Fitting a nanobody to a Segatella baroniae lipoprotein

Our starting design is a 125-residue nanobody set against a putative lipoprotein from Segatella baroniae. Every structure and change in binding here is computed, not measured.

The target: MLFKQNIFLLSLFLLATSCGHSHGDGREKVLDGFADAYFNYDFQTAAQFCSPESSKWLRYEASQMTQADVDRLASKGFGAAHSIVDVENLSDSLAQYTLDVNDYYATAALDSVGRVVDHMLFKVSLRRRNNNWEVVLDSPLRPYKPYQNK

The starting nanobody, numbered sequentially along its chain: EVQLQASGGGFVQPGGSLRLSCAASGYDFEGYSLGWFRQAPGKEREFVSAILGYSPSLTYYADSVKGRFTISRDNSKNTVYLQMNSLRAEDTATYYCAPVPGVGFRPTAERYDYWGQGTQVTVSS

A model of the two together, with the target as the first chain:
């Protein structure tokens, strides 16, 4: 039986833009699983990659969606994809990735009208606890503007 | 971690109604987005309807069932329902419930390792 879970698996055509970052075997799988879910508004799956205290921010993001957002997402044709464009290893147990998210649907709450955008950058933090990596959210993810002093 | 069981299928005449149930067991039922899929003999499994987890209770329908089918959930019973009205012969299929991924694209049946038995709906005069 030939099944397609959703079109975003076809849009998950991941370019190997992370070549040259051959580190953390479980860390980037957690990041990828989170990003594939989160940026496609699958918050229940995204929660499985996060620290328990992060789930309130996933619920917050879900509460910001409208039926118009859902209808636009359903008609989009392709899911959002991501690539890693930077990583900072802040400690042995803390890392921050910068992701370029393509074909990202920005909800009306974020973009005033709700629309698909070609690129949007996000920083995503991961923490290691008990030899397992997890995403940590201390706020809703917001677009990262690469021009920053410091 | 969520286990899903579809039921409520049956034999019905065209124009009739049925209500399907999808009972879930698991500790975070309210957070799951759940959907209905169907497969007729000789055809690929296709998406029917979904209801999103976490409030608000947002819904989505395949064009072929809009206006005739209504998805709903009762979190106190850990159950999702599909009310099917104005049934047609082409609605004959085995109906399955499953967790759905997000709605960032058109929901389709994809790579579920286990669908369970499903519940048979047969619409015939």
């Amino acid at each position: 039986m030939l099944f397609k879970q959703n079109i975003f698996l076809l849009s998950l055509f991941l370019l190997a833009t992370s070549c040259g970052h051959s580190h953390g075997d479980g860390r980037e799988k957690v990041l990828d699983g989170f990003a594939d879910a989160y940026f496609n508004y699958d918050f229940q799956t995204a929660a499985q990659f996060c620290s328990p205290e992060s789930s309130k921010w996933l619920r917050y993001e879900a509460s910001q969606m409208t039926q118009a957002d859902v209808d636009r997402l359903a008609s989009k044709g392709f899911g959002a994809a991501h690539s890693i464009v930077d990583v900072e290893n802040l400690s042995d147990s803390l890392a921050q990735y910068t992701l370029d998210v393509n074909d990202y649907y920005a909800t009306a709450a974020l973009d005033s009208v709700g629309r698909v955008v070609d690129h949007m950058l996000f920083k995503v933090s991961l923490r290691r606890r008990n030899n397992n990596w997890e995403v940590v959210l201390d706020s809703p993810l917001r677009p990262y503007k690469p021009y920053q002093n410091k | 971690e969520v286990q899903l069981q579809a039921s409520g299928g049956g034999f019905v005449q065209p124009g009739g109604s049925l209500r399907l149930s999808c009972a879930a067991s698991g500790y975070d039922f309210e957070g799951y987005s759940l959907g209905w899929f169907r497969q007729a003999p000789g055809k690929e499994r296709e998406f029917v309807s979904a209801i999103l987890g976490y409030s608000p209770s947002l819904t989505y329908y395949a064009d072929s069932v809009k206006g005739r089918f209504t998805i709903s959930r009762d979190n106190s019973k850990n159950t999702v329902y599909l009310q099917m009205n104005s049934l047609r012969a082409e609605d004959t299929a085995t109906y399955y419930c499953a967790p759905v991924p997000g709605v960032g694209f058109r929901p389709t049946a994809e790579r579920y390792d286990y669908w369970g038995q499903g519940t048979q709906v047969t619409v015939s005069s």

In the nanobody's CDR2 loop, Y54 rests against target F43, R59 and A62, while L58 lies along target M65, T66, Q67 and V70. The backbone of binder T59 hydrogen-bonds to target Q67. Binder L52, Y60 and V103 gather around target V70, with V103 also reaching target L73. From CDR1, Y32 and S33 make backbone hydrogen bonds to target Q44, and from CDR3, F105 meets target G79.

How do Y54H and T108F affect recognition of the target? Predicted recognition suffers. The model cannot place this variant reliably. Histidine offers target F43, R59 and A62 a smaller, more polar ring, which may explain the loss, but we cannot excuse the second mutation, even though binder T108 has no steady contact. The start remains our reference, the best design so far, on which each step builds.

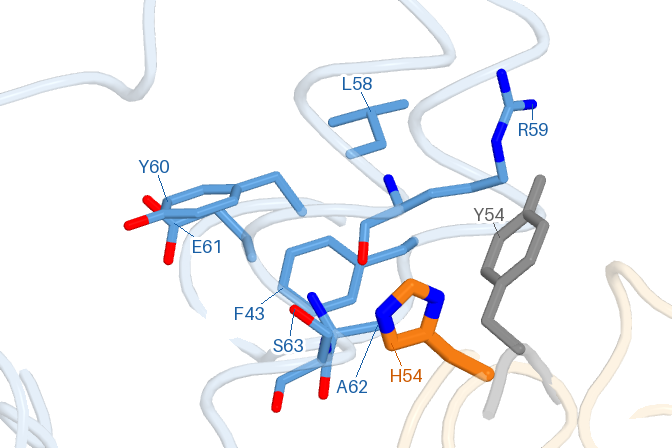
Y54H on the earlier pose near target F43, R59 and A62, with the old side chain gray, the new one orange and target residues blue. Dashes in these pictures mark polar contacts in a single prediction; the text counts only contacts that most of the models share.

What does Y54W do to complex formation? It is predicted to be favoured, and W54 enters the reference. Tryptophan keeps the contacts with target F43, R59 and A62 and adds target L58, so its larger ring probably fills this helical patch better. The pose shifts, and binder F105 leaves target G79.

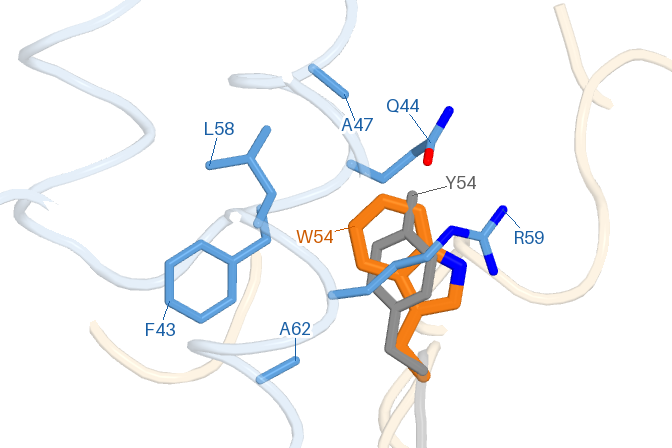
Y54W among target F43, L58, R59 and A62.

How does D113T compare with the reference in affinity? The prediction is a close match, so we keep D113. Neither side chain at this CDR3 position steadily engages the target, and a contact gained between binder Y60 and target V70 brings no clear benefit.

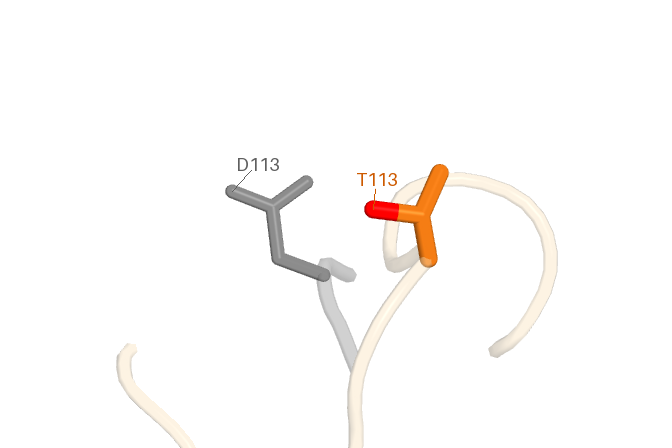
D113T, with the old binder on the new pose and no target residue near enough to draw.

What happens to recognition with G31L and V103A? It suffers badly in the model, which finds no dependable pose. Alanine may be too short to reach target L73 as valine does, or leucine may crowd the spot where binder G31 grazes target Q44. This step cannot separate the two.

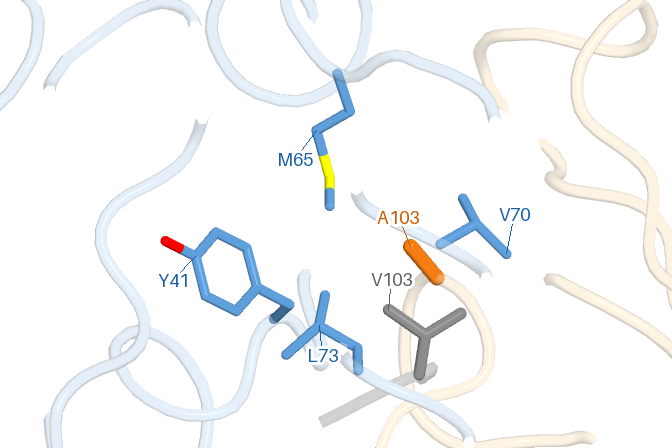
V103A beside target Y41, M65, V70 and L73.

What would you expect of complex formation with L58F and T59R? It is predicted to be strongly disfavoured, and the placement becomes uncertain. A rigid ring may not follow target M65, T66, Q67 and V70 as leucine does. Binder T59 bonds to target Q67 through its backbone, which arginine could also do, though losing the branched threonine might alter the loop's shape.

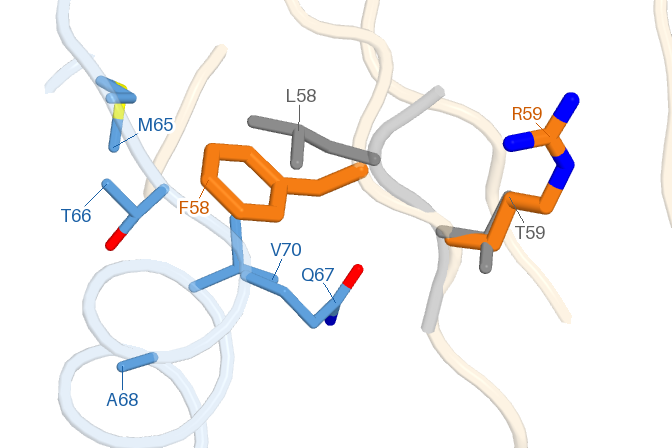
L58F and T59R on the earlier pose, near target M65, T66, Q67 and V70.

Where does a variant with G31L and L58V stand in affinity? It is predicted to fall far short of the reference. With no trustworthy pose, we can only infer why: valine may cover too little of target M65, T66, Q67 and V70, and G31L again adds bulk near target Q44.

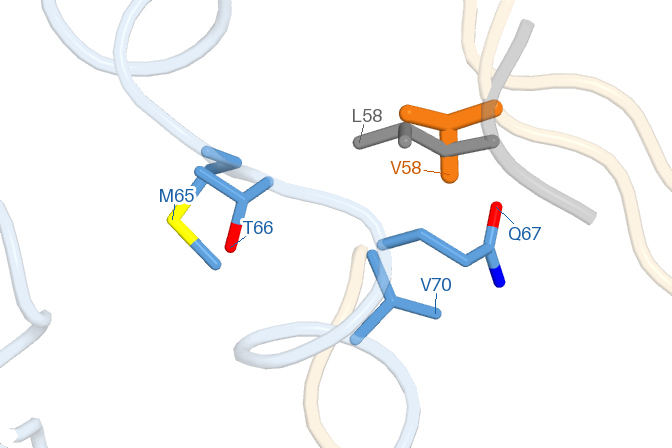
L58V beside target M65, T66, Q67 and V70.

How does recognition respond to P101R and D113K? It looks essentially the same in the model, so neither mutation is kept. Binder P101 only brushes target D42, whereas arginine lies against target D32 and H82 and forms salt bridges with target D32 and D36. Binder position 113 still has no steady partner. The charges pair sensibly, but in a different pose, so they may simply replace one arrangement with a comparable one.

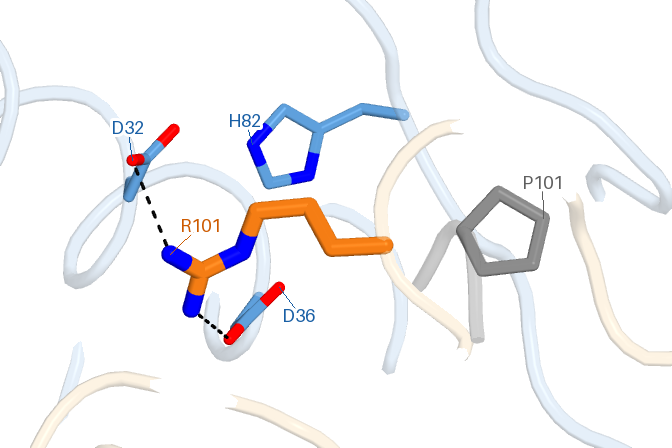
P101R near target D32, D36 and H82, with the old binder on the new pose.

Which way do W54Y and R106K move complex formation? It is predicted to be disfavoured. In a shifted pose, tyrosine retains target F43, R59 and A62 and hydrogen-bonds to target Q44, but loses target L58. Binder position 106 skims target G77 either way, so the smaller ring is the likelier cause.

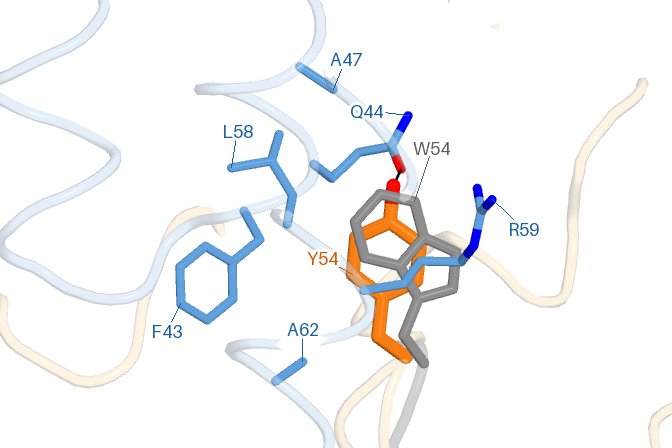
W54Y among target F43, Q44, L58, R59 and A62.

How does affinity with S33T and G104R compare? This variant is predicted to outperform the reference, and both mutations go forward. Binder position 33 has no steady contact before or after, while position 104 trades a faint touch on target L73 for faint touches on target N40 and G79. These contacts hardly explain the gain, though the pose shifts and binder Y60 settles against target V70, which may help.

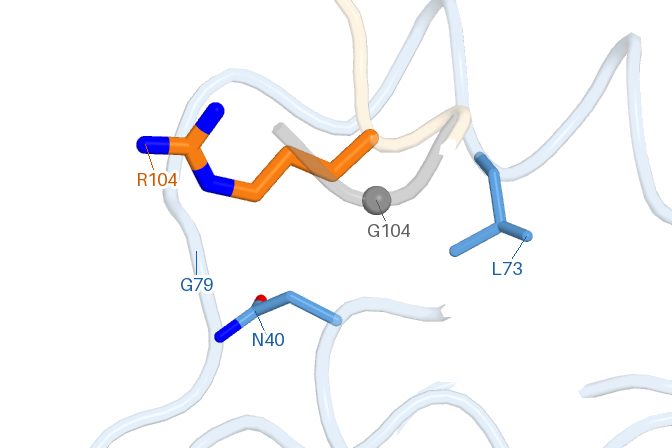
G104R near target N40, L73 and G79.

What do S55N and V103T mean for recognition? Predicted recognition improves, and both join the reference. Asparagine preserves serine's hydrogen bond to the backbone of target A62, and threonine, shaped much like valine, stays against target L73. Binder W54 loses a contact with target Q44. The contacts leave the improvement unexplained.

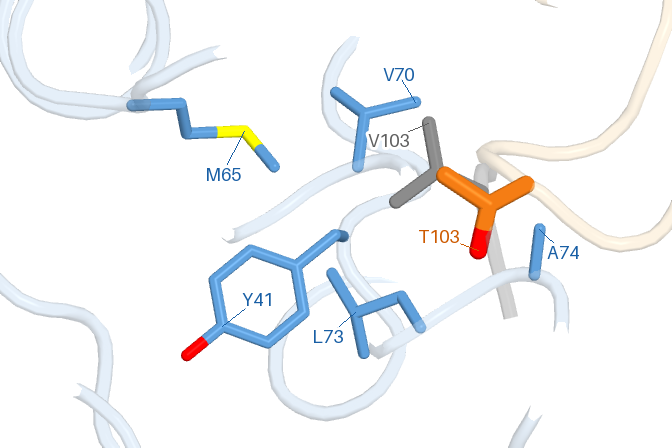
V103T beside target Y41, M65, V70, L73 and A74.

Can you predict the effect of R104F on complex formation? The model strongly disfavours it. Arginine lightly touches target D36, N40 and G79, but phenylalanine sits against target V70 and A74. Binder W54 regains target Q44, while binder Y60 loses target V70 and binder T103 loses target L73. In this pose, the ring seems to displace its neighbours from the hydrophobic helix face.

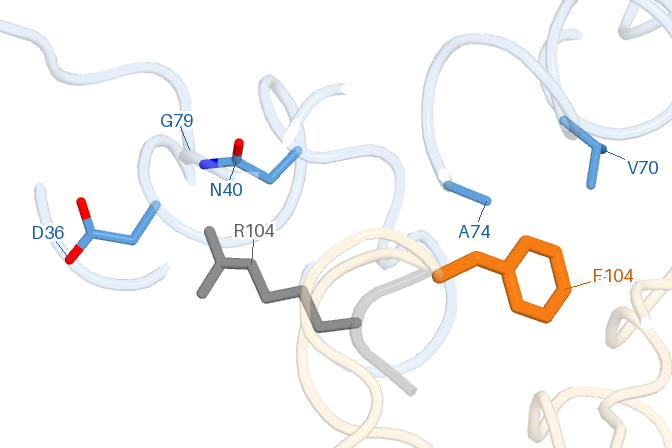
R104F with target D36, N40, V70, A74 and G79.

How does the L58F and G102L variant compare in affinity? Its predicted affinity falls far below the reference's, and no reliable pose emerges. The ring may again fit poorly along target M65, T66, Q67 and V70. Equally, binder G102 lies just within reach of target N40, Y41 and D42, where leucine may lack room.

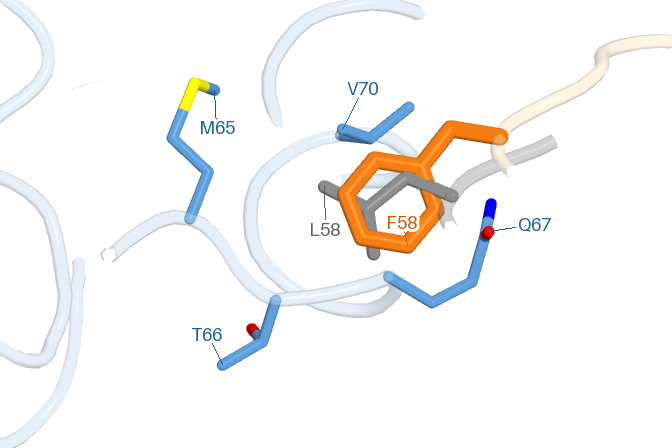
L58F beside target M65, T66, Q67 and V70.

What becomes of recognition with W54Y and P101K? It is predicted to suffer greatly. Tyrosine holds target F43 and R59 but gives up target L58 and A62, and binder Y60 loses target V70. Lysine, like proline, only grazes target D42, with no salt bridge. Lost packing is a plausible cause, although removing proline may also loosen CDR3.

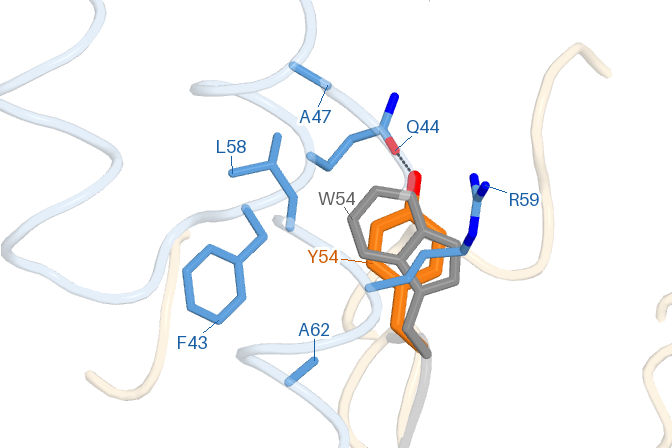
W54Y with target F43, L58, R59 and A62.

How do W54N and G102N bear on complex formation? It is predicted to be heavily disfavoured, with no convincing placement. Small, polar asparagine is unlikely to replace tryptophan across target F43, L58, R59 and A62. The second mutation also removes a flexible glycine beside target N40, Y41 and D42, so either could contribute.

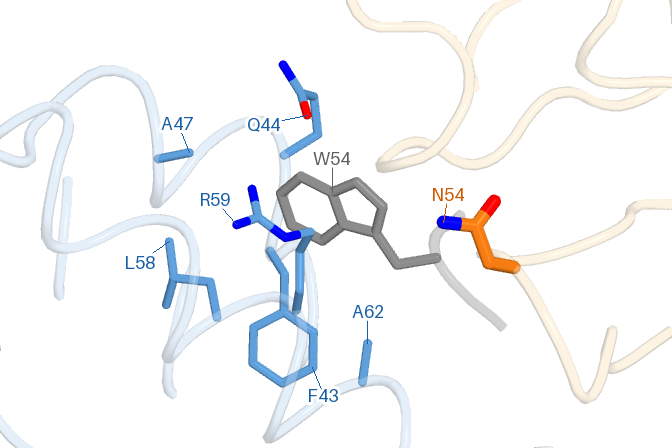
W54N on the earlier pose, near target F43, L58, R59 and A62.

Where does G31R alone leave affinity? Far short of the reference, the model predicts, and the pose is uncertain. Glycine hardly meets target Q44, yet replacing it is enough to cause the loss. Perhaps CDR1 needs its small size or backbone freedom, which would also fit both G31L variants.

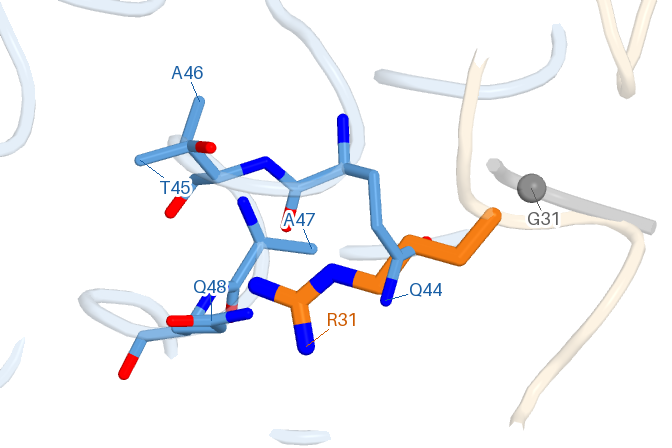
G31R on the earlier pose, beside target Q44 through Q48.

How do R104F and P107K together affect recognition? Predicted recognition improves, and both are kept. Phenylalanine now rests against target N40 and G79, which arginine only brushes. Lysine hydrogen-bonds to the backbone of target G77, where proline has no steady contact, and binder P101 closes onto target D42. Since R104F alone fares much worse, P107K makes the difference in this setting, perhaps by letting CDR3 seat the ring differently. We do not know what P107K does alone.

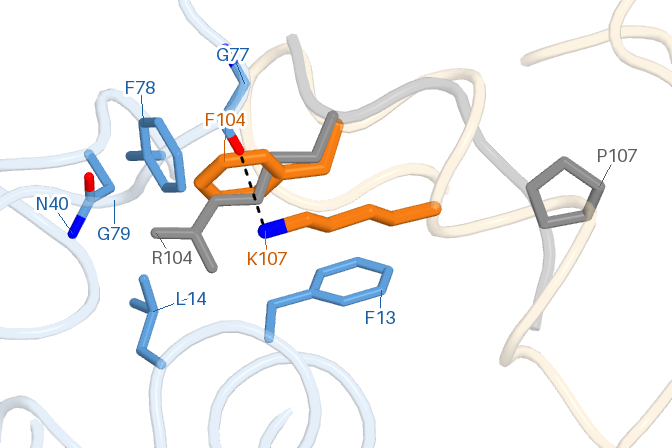
R104F and P107K near target N40, G77, F78 and G79, with the old binder on the new pose.

The best design overall therefore carries S33T, Y54W, S55N, V103T, G104F and P107K. It is predicted to bind far better than the start, and its interface is modelled with confidence.

Its sequence: EVQLQASGGGFVQPGGSLRLSCAASGYDFEGYTLGWFRQAPGKEREFVSAILGWNPSLTYYADSVKGRFTISRDNSKNTVYLQMNSLRAEDTATYYCAPVPGTFFRKTAERYDYWGQGTQVTVSS

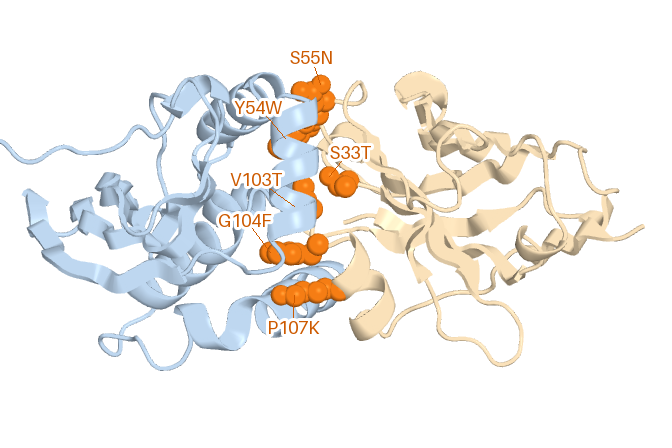
The whole final complex, with the target pale blue, the binder pale orange and side chains that differ from the start as orange spheres.

So what does this target want from a binder? In CDR2, the predictions favour tryptophan at 54, spanning target F43, Q44, L58, R59 and A62, and leucine at 58, along target M65, T66, Q67 and V70. Hydrogen bonds from binder N55 to the backbone of target A62, and from the backbone of binder T59 to target Q67, accompany that packing. The target's hydrophobic face of V70, L73 and A74 is covered by binder L52, Y60, F105 and a small branched side chain at 103. Near target N40, G77 and G79, the predictions favour phenylalanine at 104 when paired with lysine at 107.

They argue against F104 without that partner, against smaller side chains at 54 and against bulk at binder G31. Replacing binder L58 or G102 also looks risky, although that evidence comes only from paired mutations. New salt bridges to target D32 and D36 bring no predicted advantage in the one variant that forms them.